The target is a bacterial alpha-L-fucosidase, possibly a single domain of the enzyme.

Target sequence: MTWKSAKQCIDLLINHVCCNGNLLMNVGPNARGQFDARAMQRLDDFGRWMSANSRSIYGCGPAPEEFPVPRDCRYTWNPETRRLYLHIMNWPFKHIHLYKLAGKLKYAQFLHDGSEVLLRESASEIHEGLNSKSPAGAATLDFPVVKPDVEVPVVELFLK

Starting minibinder sequence: GYNHNLLEAGPFEGLGPQTFFVLYRVPPKKNAKEIRKRIEKEVRKEFEKYREELKKIDLDDEEAVDEAFEKLEKRVNEVIDKIVSS

The two are predicted to dock like this:
Amino acid sequence: MTWKSAKQCIDLLINHVCCNGNLLMNVGPNARGQFDARAMQRLDDFGRWMSANSRSIYGCGPAPEEFPVPRDCRYTWNPETRRLYLHIMNWPFKHIHLYKLAGKLKYAQFLHDGSEVLLRESASEIHEGLNSKSPAGAATLDFPVVKPDVEVPVVELFLK
Amino acid sequence: GYNHNLLEAGPFEGLGPQTFFVLYRVPPKKNAKEIRKRIEKEVRKEFEKYREELKKIDLDDEEAVDEAFEKLEKRVNEVIDKIVSS
């Protein structure tokens, strides 16, 4: 019976995809509310998120277990397109390290506006400390200080 | 792994502005498209039952309304799981 925000509904959706779950949600007004402005705003916000980010839900399921999930994030995975979707539940300071993904990614972009996310990794073992601050075996995503104006930012990762 | 789909159900004529989202999973089989169609068809039948149940209760009775939704949730999950496991 507890009210859920649009973000909480999105979080719930993502969590169920990550765990092979089924989910029934009432995002709009309930049967009792005809002019529930709060629920209509939630539906609009949810729809806006889906408009930009639905690729991270449709055709997706749990990511391969070999890729550890970063703190305060979730992965969803589309095996057909070989796209890994990083859902950022809390905006990080400067970067996120994606362990076990070094050498495995072609490109990274935000879903909400298609902008490129800078992807770094060690070029070689010899030059790791000189050319990159990325931990061994990790691909590192660099982020702007200010969180994008979207409920849950999603990065589309293109696997080789 | 399973592939997920999202069904938007509603608003239903005669039930007001309710809009539901049903996340369901489909195994990666040759007949995945047929499985999706069966799930959506059977889930819509459960929403029709829910609509008829709502006509029989006092919508100001919060417990009755919550119970009807909980029954719908159980039936939808059961229908999806039965189809996916068959």

Every structure and every effect on binding described here was predicted by computation, not measured.

Round 1 made the mutation Asn3→Val in the binder's first strand, and predicted affinity fell. Asn3 had rested against target Gly59; valine kept that contact and added target Pro79. Elsewhere, binder Thr19 lost touch with target Leu43, and the salt bridge from binder Glu62 to target Arg32 disappeared. The extra nonpolar contact apparently did not make up for these losses. The starting sequence remained the working design.

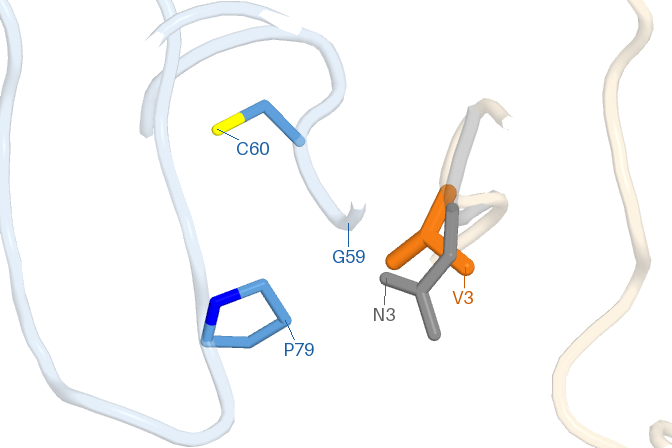
Asn3→Val beside target Gly59, Cys60 and Pro79, with the old side chain in gray, the new one in orange and target residues in blue. In every panel, a dashed line is a polar contact in that particular model; the text counts only contacts that most of the models share.

Round 2 combined Asn3→Val with Leu15→Phe in a loop and Glu73→Lys in the second helix, and this variant was predicted to bind better. Val3 again met target Gly59 and Pro79, neither residue at position 15 made a steady contact, and Lys73 lay against target Leu24 as glutamate had. Target Asn22 gained a hydrogen bond from binder Asn77 and lost one from the side chain of binder Arg25, while the Glu62 salt bridge was again absent. Since valine alone had been disfavored, the gain probably involved one or both of the other mutations, though the contacts do not show how. All three were carried into the working design.

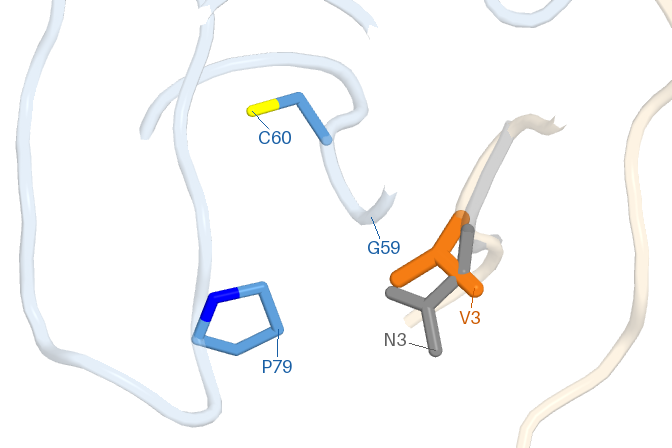
Asn3→Val with target Gly59, Cys60 and Pro79.

Round 3 tried Phe20→Leu in the binder's second strand. Predicted affinity dropped sharply, and the binder could no longer be placed reliably on the target. Phe20 had covered Leu24 and Asn26 on the neighboring target strand. Leucine is also hydrophobic but lacks the broad, flat ring, so the shape of this side chain seems to have mattered as well as its nonpolar character.

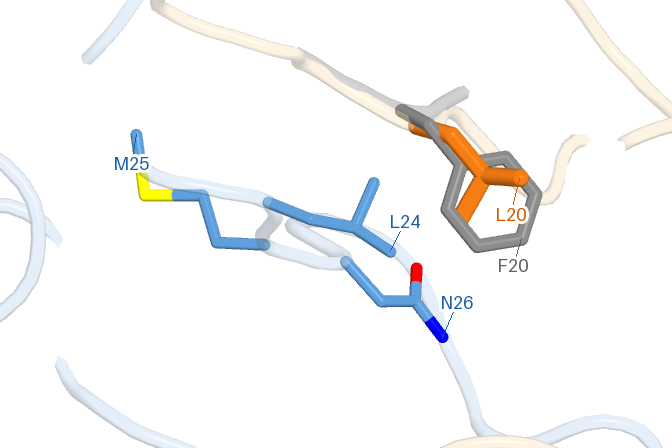
Phe20→Leu next to target Leu24, Met25 and Asn26.

In round 4, Val3→Gln was favored by the calculation. Glutamine kept valine's contacts with target Gly59 and Pro79, reached on to Glu80, and formed a hydrogen bond to the backbone of Gly59. The salt bridge between binder Glu62 and target Arg32 also returned. A long side chain with an amide tip can pack along a surface and still satisfy an exposed backbone group, which plausibly explains the gain. Gln3 joined the working design.

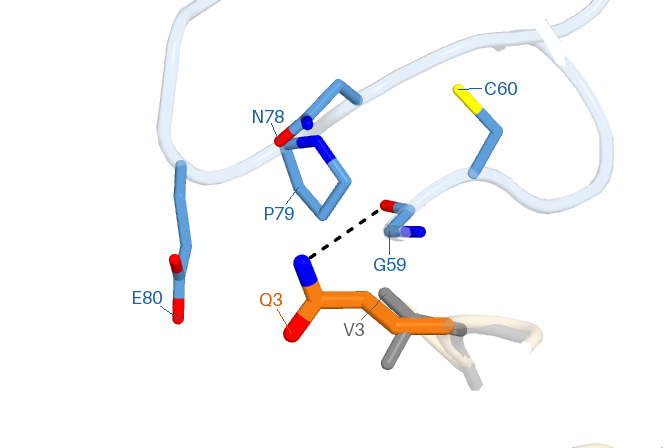
Val3→Gln among target Gly59, Cys60, Asn78, Pro79 and Glu80.

Round 5 introduced Tyr2→Thr in the loop before the first strand, and the binder was predicted to bind much worse. Both side chains touched target Asn20. Farther away, the backbone of binder Leu59 gained a hydrogen bond to target Arg32, but binder Phe21 lost target Leu43 and binder Asn77 lost its bond to target Asn22. The small threonine may have covered Asn20 less well than the aromatic ring did. Tyr2 was kept.

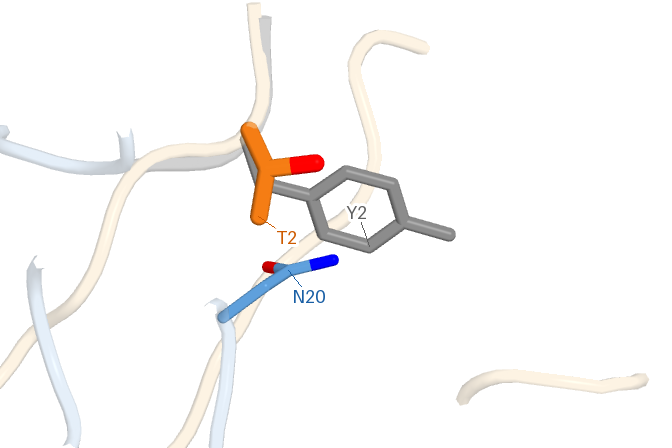
Tyr2→Thr beside target Asn20.

Round 6 brought together Gln3→Glu, Phe15→His and Asp81→Asn. The calculation strongly disfavored the set and gave no dependable complex. In the working design, Gln3 bonded to the backbone of target Gly59, Phe15 only grazed target Ala31 and Gly33, and Asp81, in the second helix, hydrogen-bonded to target Asn22. Glutamate cannot normally donate a hydrogen bond and would put a negative charge near target Glu80, while asparagine would remove the charge facing Asn22. Either could have hurt, but the mutations were not tested separately.

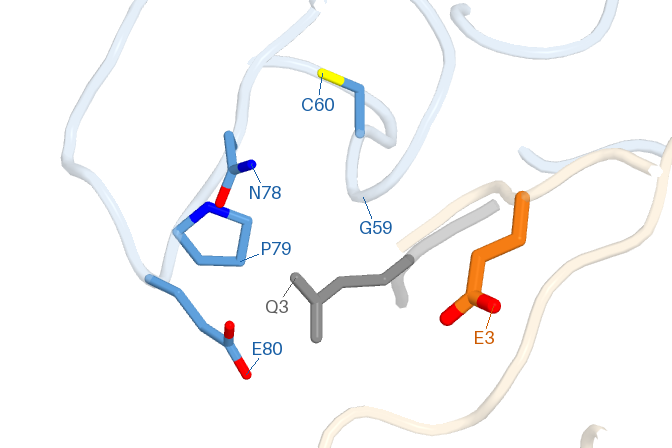
Gln3→Glu, with the variant laid onto the earlier design's pose, near target Gly59, Pro79 and Glu80.

With Phe20→Lys, Leu23→Met and Asn77→Gln in round 7, predicted affinity fell steeply, and the binder's position became uncertain. Binder Leu23, in the second strand, had nestled among target Leu13, His16, Val17 and Leu23, pairing its backbone with that of the last. Asn77, in the second helix, had bonded to target Asn22. Trading the Phe20 ring over target Leu24 for a charged chain was a likely liability, given round 3, so this result said little about methionine or glutamine individually.

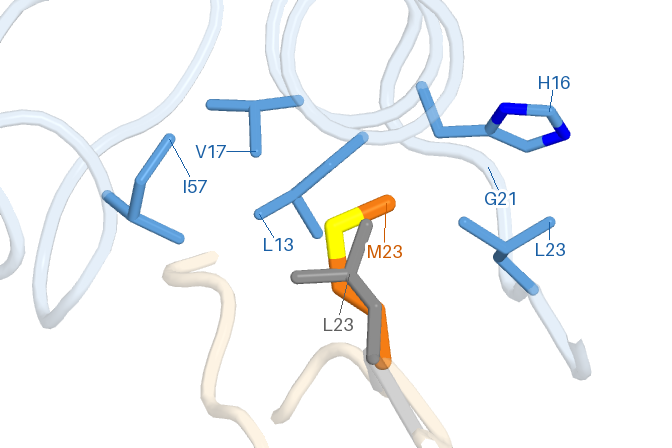
Leu23→Met among target Leu13, His16, Val17, Leu23 and Ile57.

The mutations of round 8 were Leu6→Asp, Leu23→Phe and Glu62→Gln. This variant was predicted to bind far worse, with no trustworthy binding arrangement. Leu6, in the first strand, had lain against target Met50 and Tyr58, a costly setting for a charged group. Phenylalanine may have crowded the hydrophobic site that held binder Leu23, and a neutral Gln62 in the second helix could not form the salt bridge to target Arg32. No single mutation could be blamed.

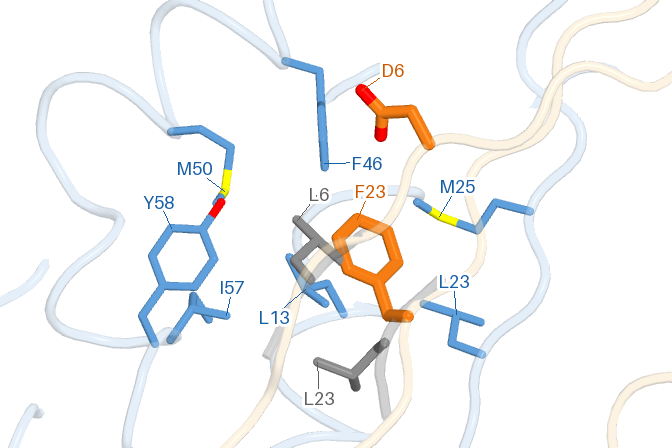
Leu23→Phe and Leu6→Asp with target Leu13, Leu23, Met25, Phe46, Met50 and Tyr58.

Round 9 tested Leu72→Lys in the second helix, which was heavily disfavored by the calculation and left the binder without a well-defined place on the target. Leu72 had packed against target Leu24, together with binder Phe20, Phe47, Phe69, Lys73 and Val76. Lysine probably brought a charge into this hydrophobic cluster and may also have unsettled the binder's own core. The lysine already present at position 73 presumably had more room to point its charge toward water.

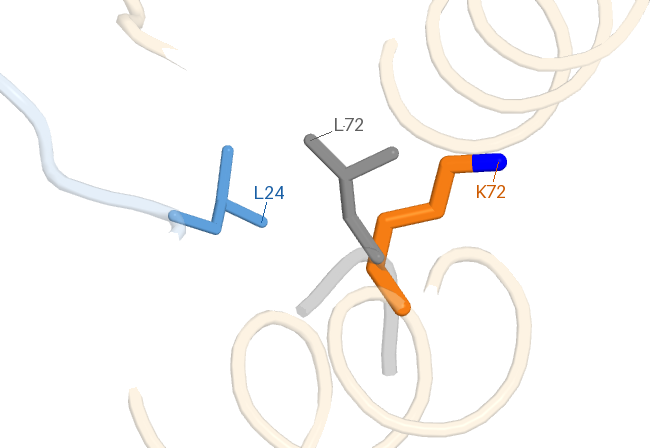
Leu72→Lys facing target Leu24.

Round 10 shortened a first-strand side chain with Leu6→Val, and predicted affinity fell a long way. Valine still touched target Tyr58 but no longer reached Met50, and the backbone hydrogen bond to Tyr58 was gone. New contacts from binder Pro17 to target Phe35 and binder Leu59 to target Arg32 came with the loss of the Glu62 salt bridge and of binder Phe21's contact with target Leu43. The site appeared to need leucine's length.

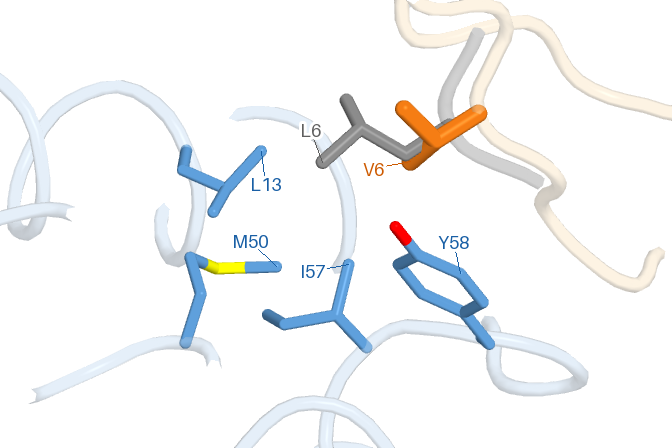
Leu6→Val near target Leu13, Met50, Ile57 and Tyr58.

In round 11, Gly1→Ile, Phe15→Leu and Leu54→Tyr gave a binder predicted to bind worse. At the chain's start, glycine had brushed target Pro79, and isoleucine brushed target Pro62 instead. Leu15 lost the faint contacts of phenylalanine. Tyr54, in the first helix, kept leucine's contact with target Ala31 and added a hydrogen bond to its backbone, while binder Phe69 lost target Asn26. The new bond did not secure a better prediction, and the cause of the decline remained unclear. None of these mutations was kept.

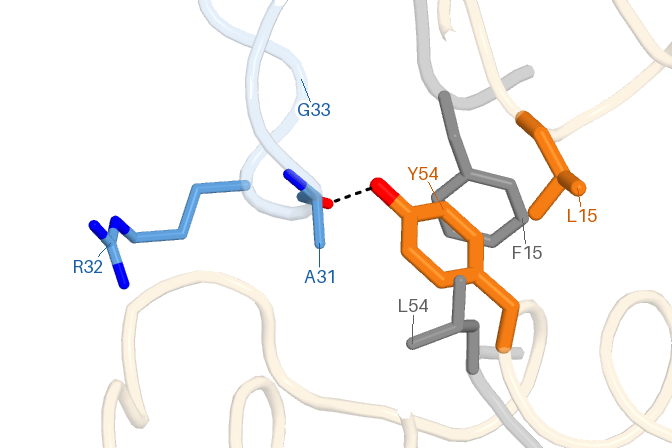
Leu54→Tyr and Phe15→Leu around target Ala31, Arg32 and Gly33.

Round 12 combined Gln3→Leu with Asp66→Phe and Asn77→Thr, both in the second helix. Predicted affinity was much lower, and no convincing complex emerged. Leucine could not reproduce the Gln3 side-chain bond to target Gly59, and threonine may have been too short to reach target Asn22 as Asn77 had. Phenylalanine also added bulk where Asp66 had touched target Met1. The share of each in the loss was unknown.

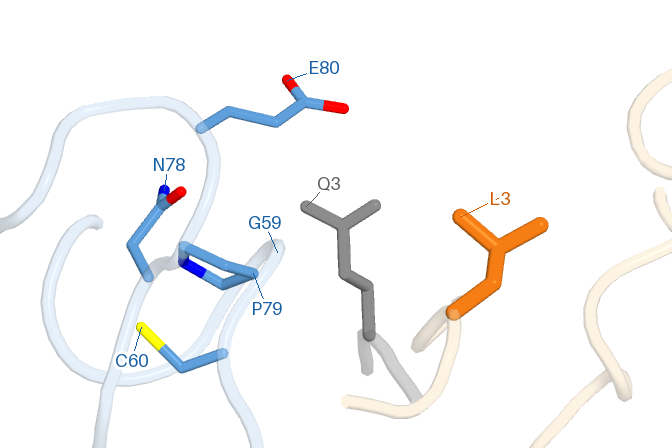
Gln3→Leu beside target Gly59, Cys60, Pro79 and Glu80.

Round 13 made the single mutation Gln3→Ser, and the calculation disfavored it. Serine still touched target Gly59 but lost the hydrogen bond to its backbone and the contacts with Pro79 and Glu80. Polarity alone was apparently insufficient. Read alongside the valine results, this suggested that position 3 benefited from both reach and a hydrogen-bonding tip.

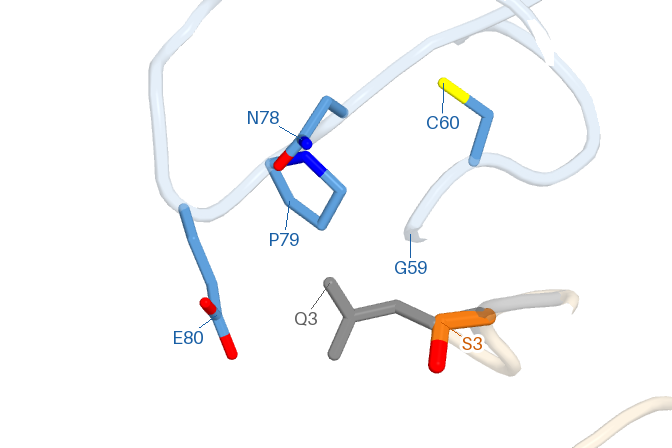
Gln3→Ser with target Gly59, Asn78, Pro79 and Glu80.

Round 14 exchanged Arg25→Lys in the second strand, and the binder was predicted to bind far worse. Like arginine, lysine packed against target Asn20, bonded to its backbone, and used its own backbone to bond to target Asn22. The differences lay elsewhere: binder Leu6 lost target Met50 and binder Gln18 lost target Asn30 and Ala31, while binder Pro17 and Leu59 picked up target Phe35 and Arg32, respectively. The local contacts did not explain so large a fall, but preserving the positive charge was not enough.

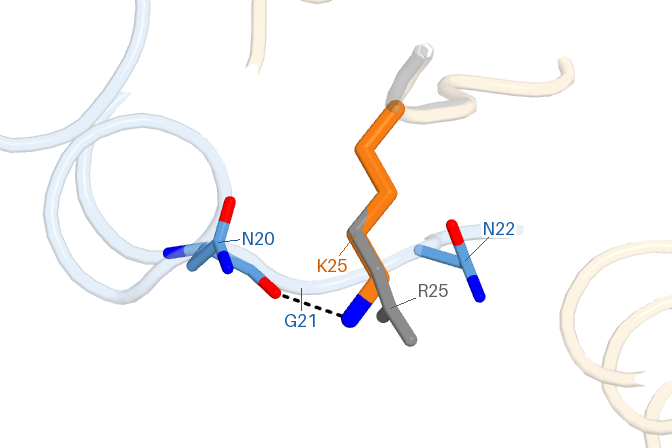
Arg25→Lys next to target Asn20, Gly21 and Asn22.

Round 15 applied Pro17→Gln, Leu23→Met and Arg25→Met. The calculation weighed heavily against them and could not settle on how the binder sat. Pro17, in the loop before the second strand, had rested on target Pro29 and Met40, and glutamine would make that spot more polar and flexible. Methionine at position 25 could not supply arginine's side-chain bond to target Asn20. Leu23→Met again came with other changes, so its own effect on the site around target Leu13 and Val17 stayed unresolved.

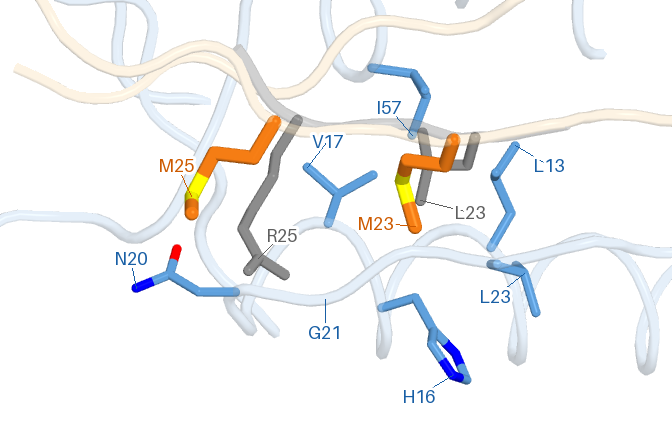
Leu23→Met and Arg25→Met with target Leu13, His16, Val17, Asn20 and Leu23.

In round 16, Asn5→Gln, Arg25→Pro and Lys73→Gln lowered predicted affinity greatly. Position 5, in the first strand, stayed marginal, skimming target Gly59 as well as Tyr58, and Gln73 still met target Leu24. Pro25 touched target Asn22 but lost arginine's hydrogen bonds and its contact with Asn20. Binder Leu6, Phe21 and Glu62 also lost interactions, although new ones formed at target Met1 and Arg32. Proline has no backbone NH and fits strands poorly, making it the likeliest cause, though it was not tested alone.

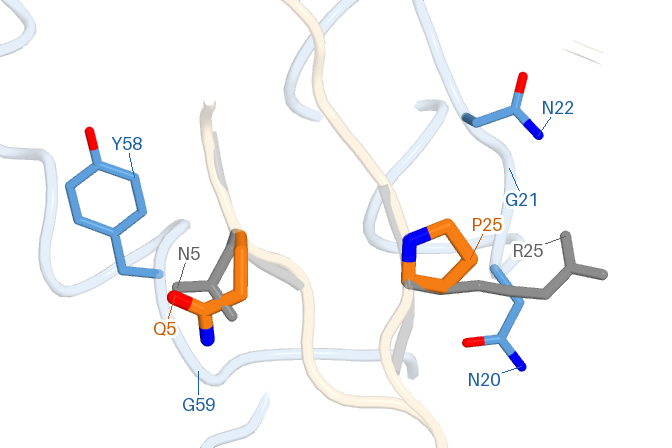
Arg25→Pro and Asn5→Gln near target Asn20, Gly21, Asn22, Tyr58 and Gly59.

The best design overall was the one from round 4, carrying Asn3→Gln, Leu15→Phe and Glu73→Lys. It was predicted to bind far better than the starting design, and its interface was modelled with confidence.

Final sequence: GYQHNLLEAGPFEGFGPQTFFVLYRVPPKKNAKEIRKRIEKEVRKEFEKYREELKKIDLDDEEAVDEAFEKLKKRVNEVIDKIVSS

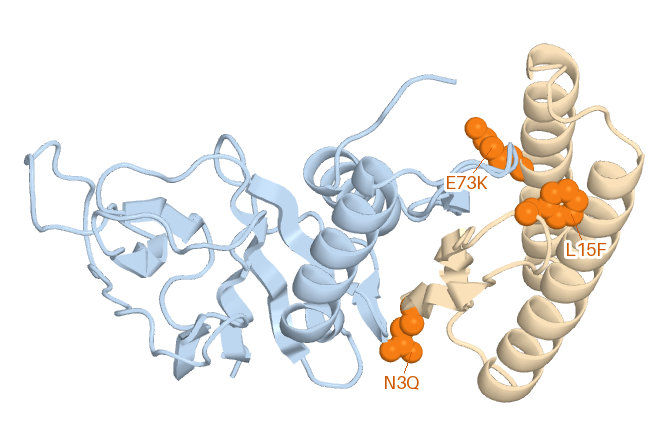
The whole final complex, with the target in pale blue, the binder in pale orange and the side chains that differ from the start as orange spheres.

The predictions favored a binder that paired its backbone with the target's, through His4 with target Gly59 and Cys60, and through Thr19, Phe21 and Leu23 with target Val27, Met25 and Leu23. Around this pairing, single mutations supported an aromatic ring at binder position 20 and leucine at 72 against target Leu24, and leucine at 6 to reach target Met50 and Tyr58. Binder Phe21 and Leu23 added hydrophobic packing, but were never changed alone.

At the polar edges, the calculation preferred a long, neutral amide at binder position 3 for the backbone of target Gly59, with tyrosine at 2 and arginine at 25 around target Asn20. The best design also held target Asn22 with Asn77 and Asp81, and target Arg32 with Glu62, though the individual worth of these contacts, like that of Phe15 and Lys73, was not established. The changes to avoid, by these predictions, were a charge within the hydrophobic cluster, smaller side chains at positions 2, 3, 6 and 20, and even the conservative-looking swap of lysine for Arg25.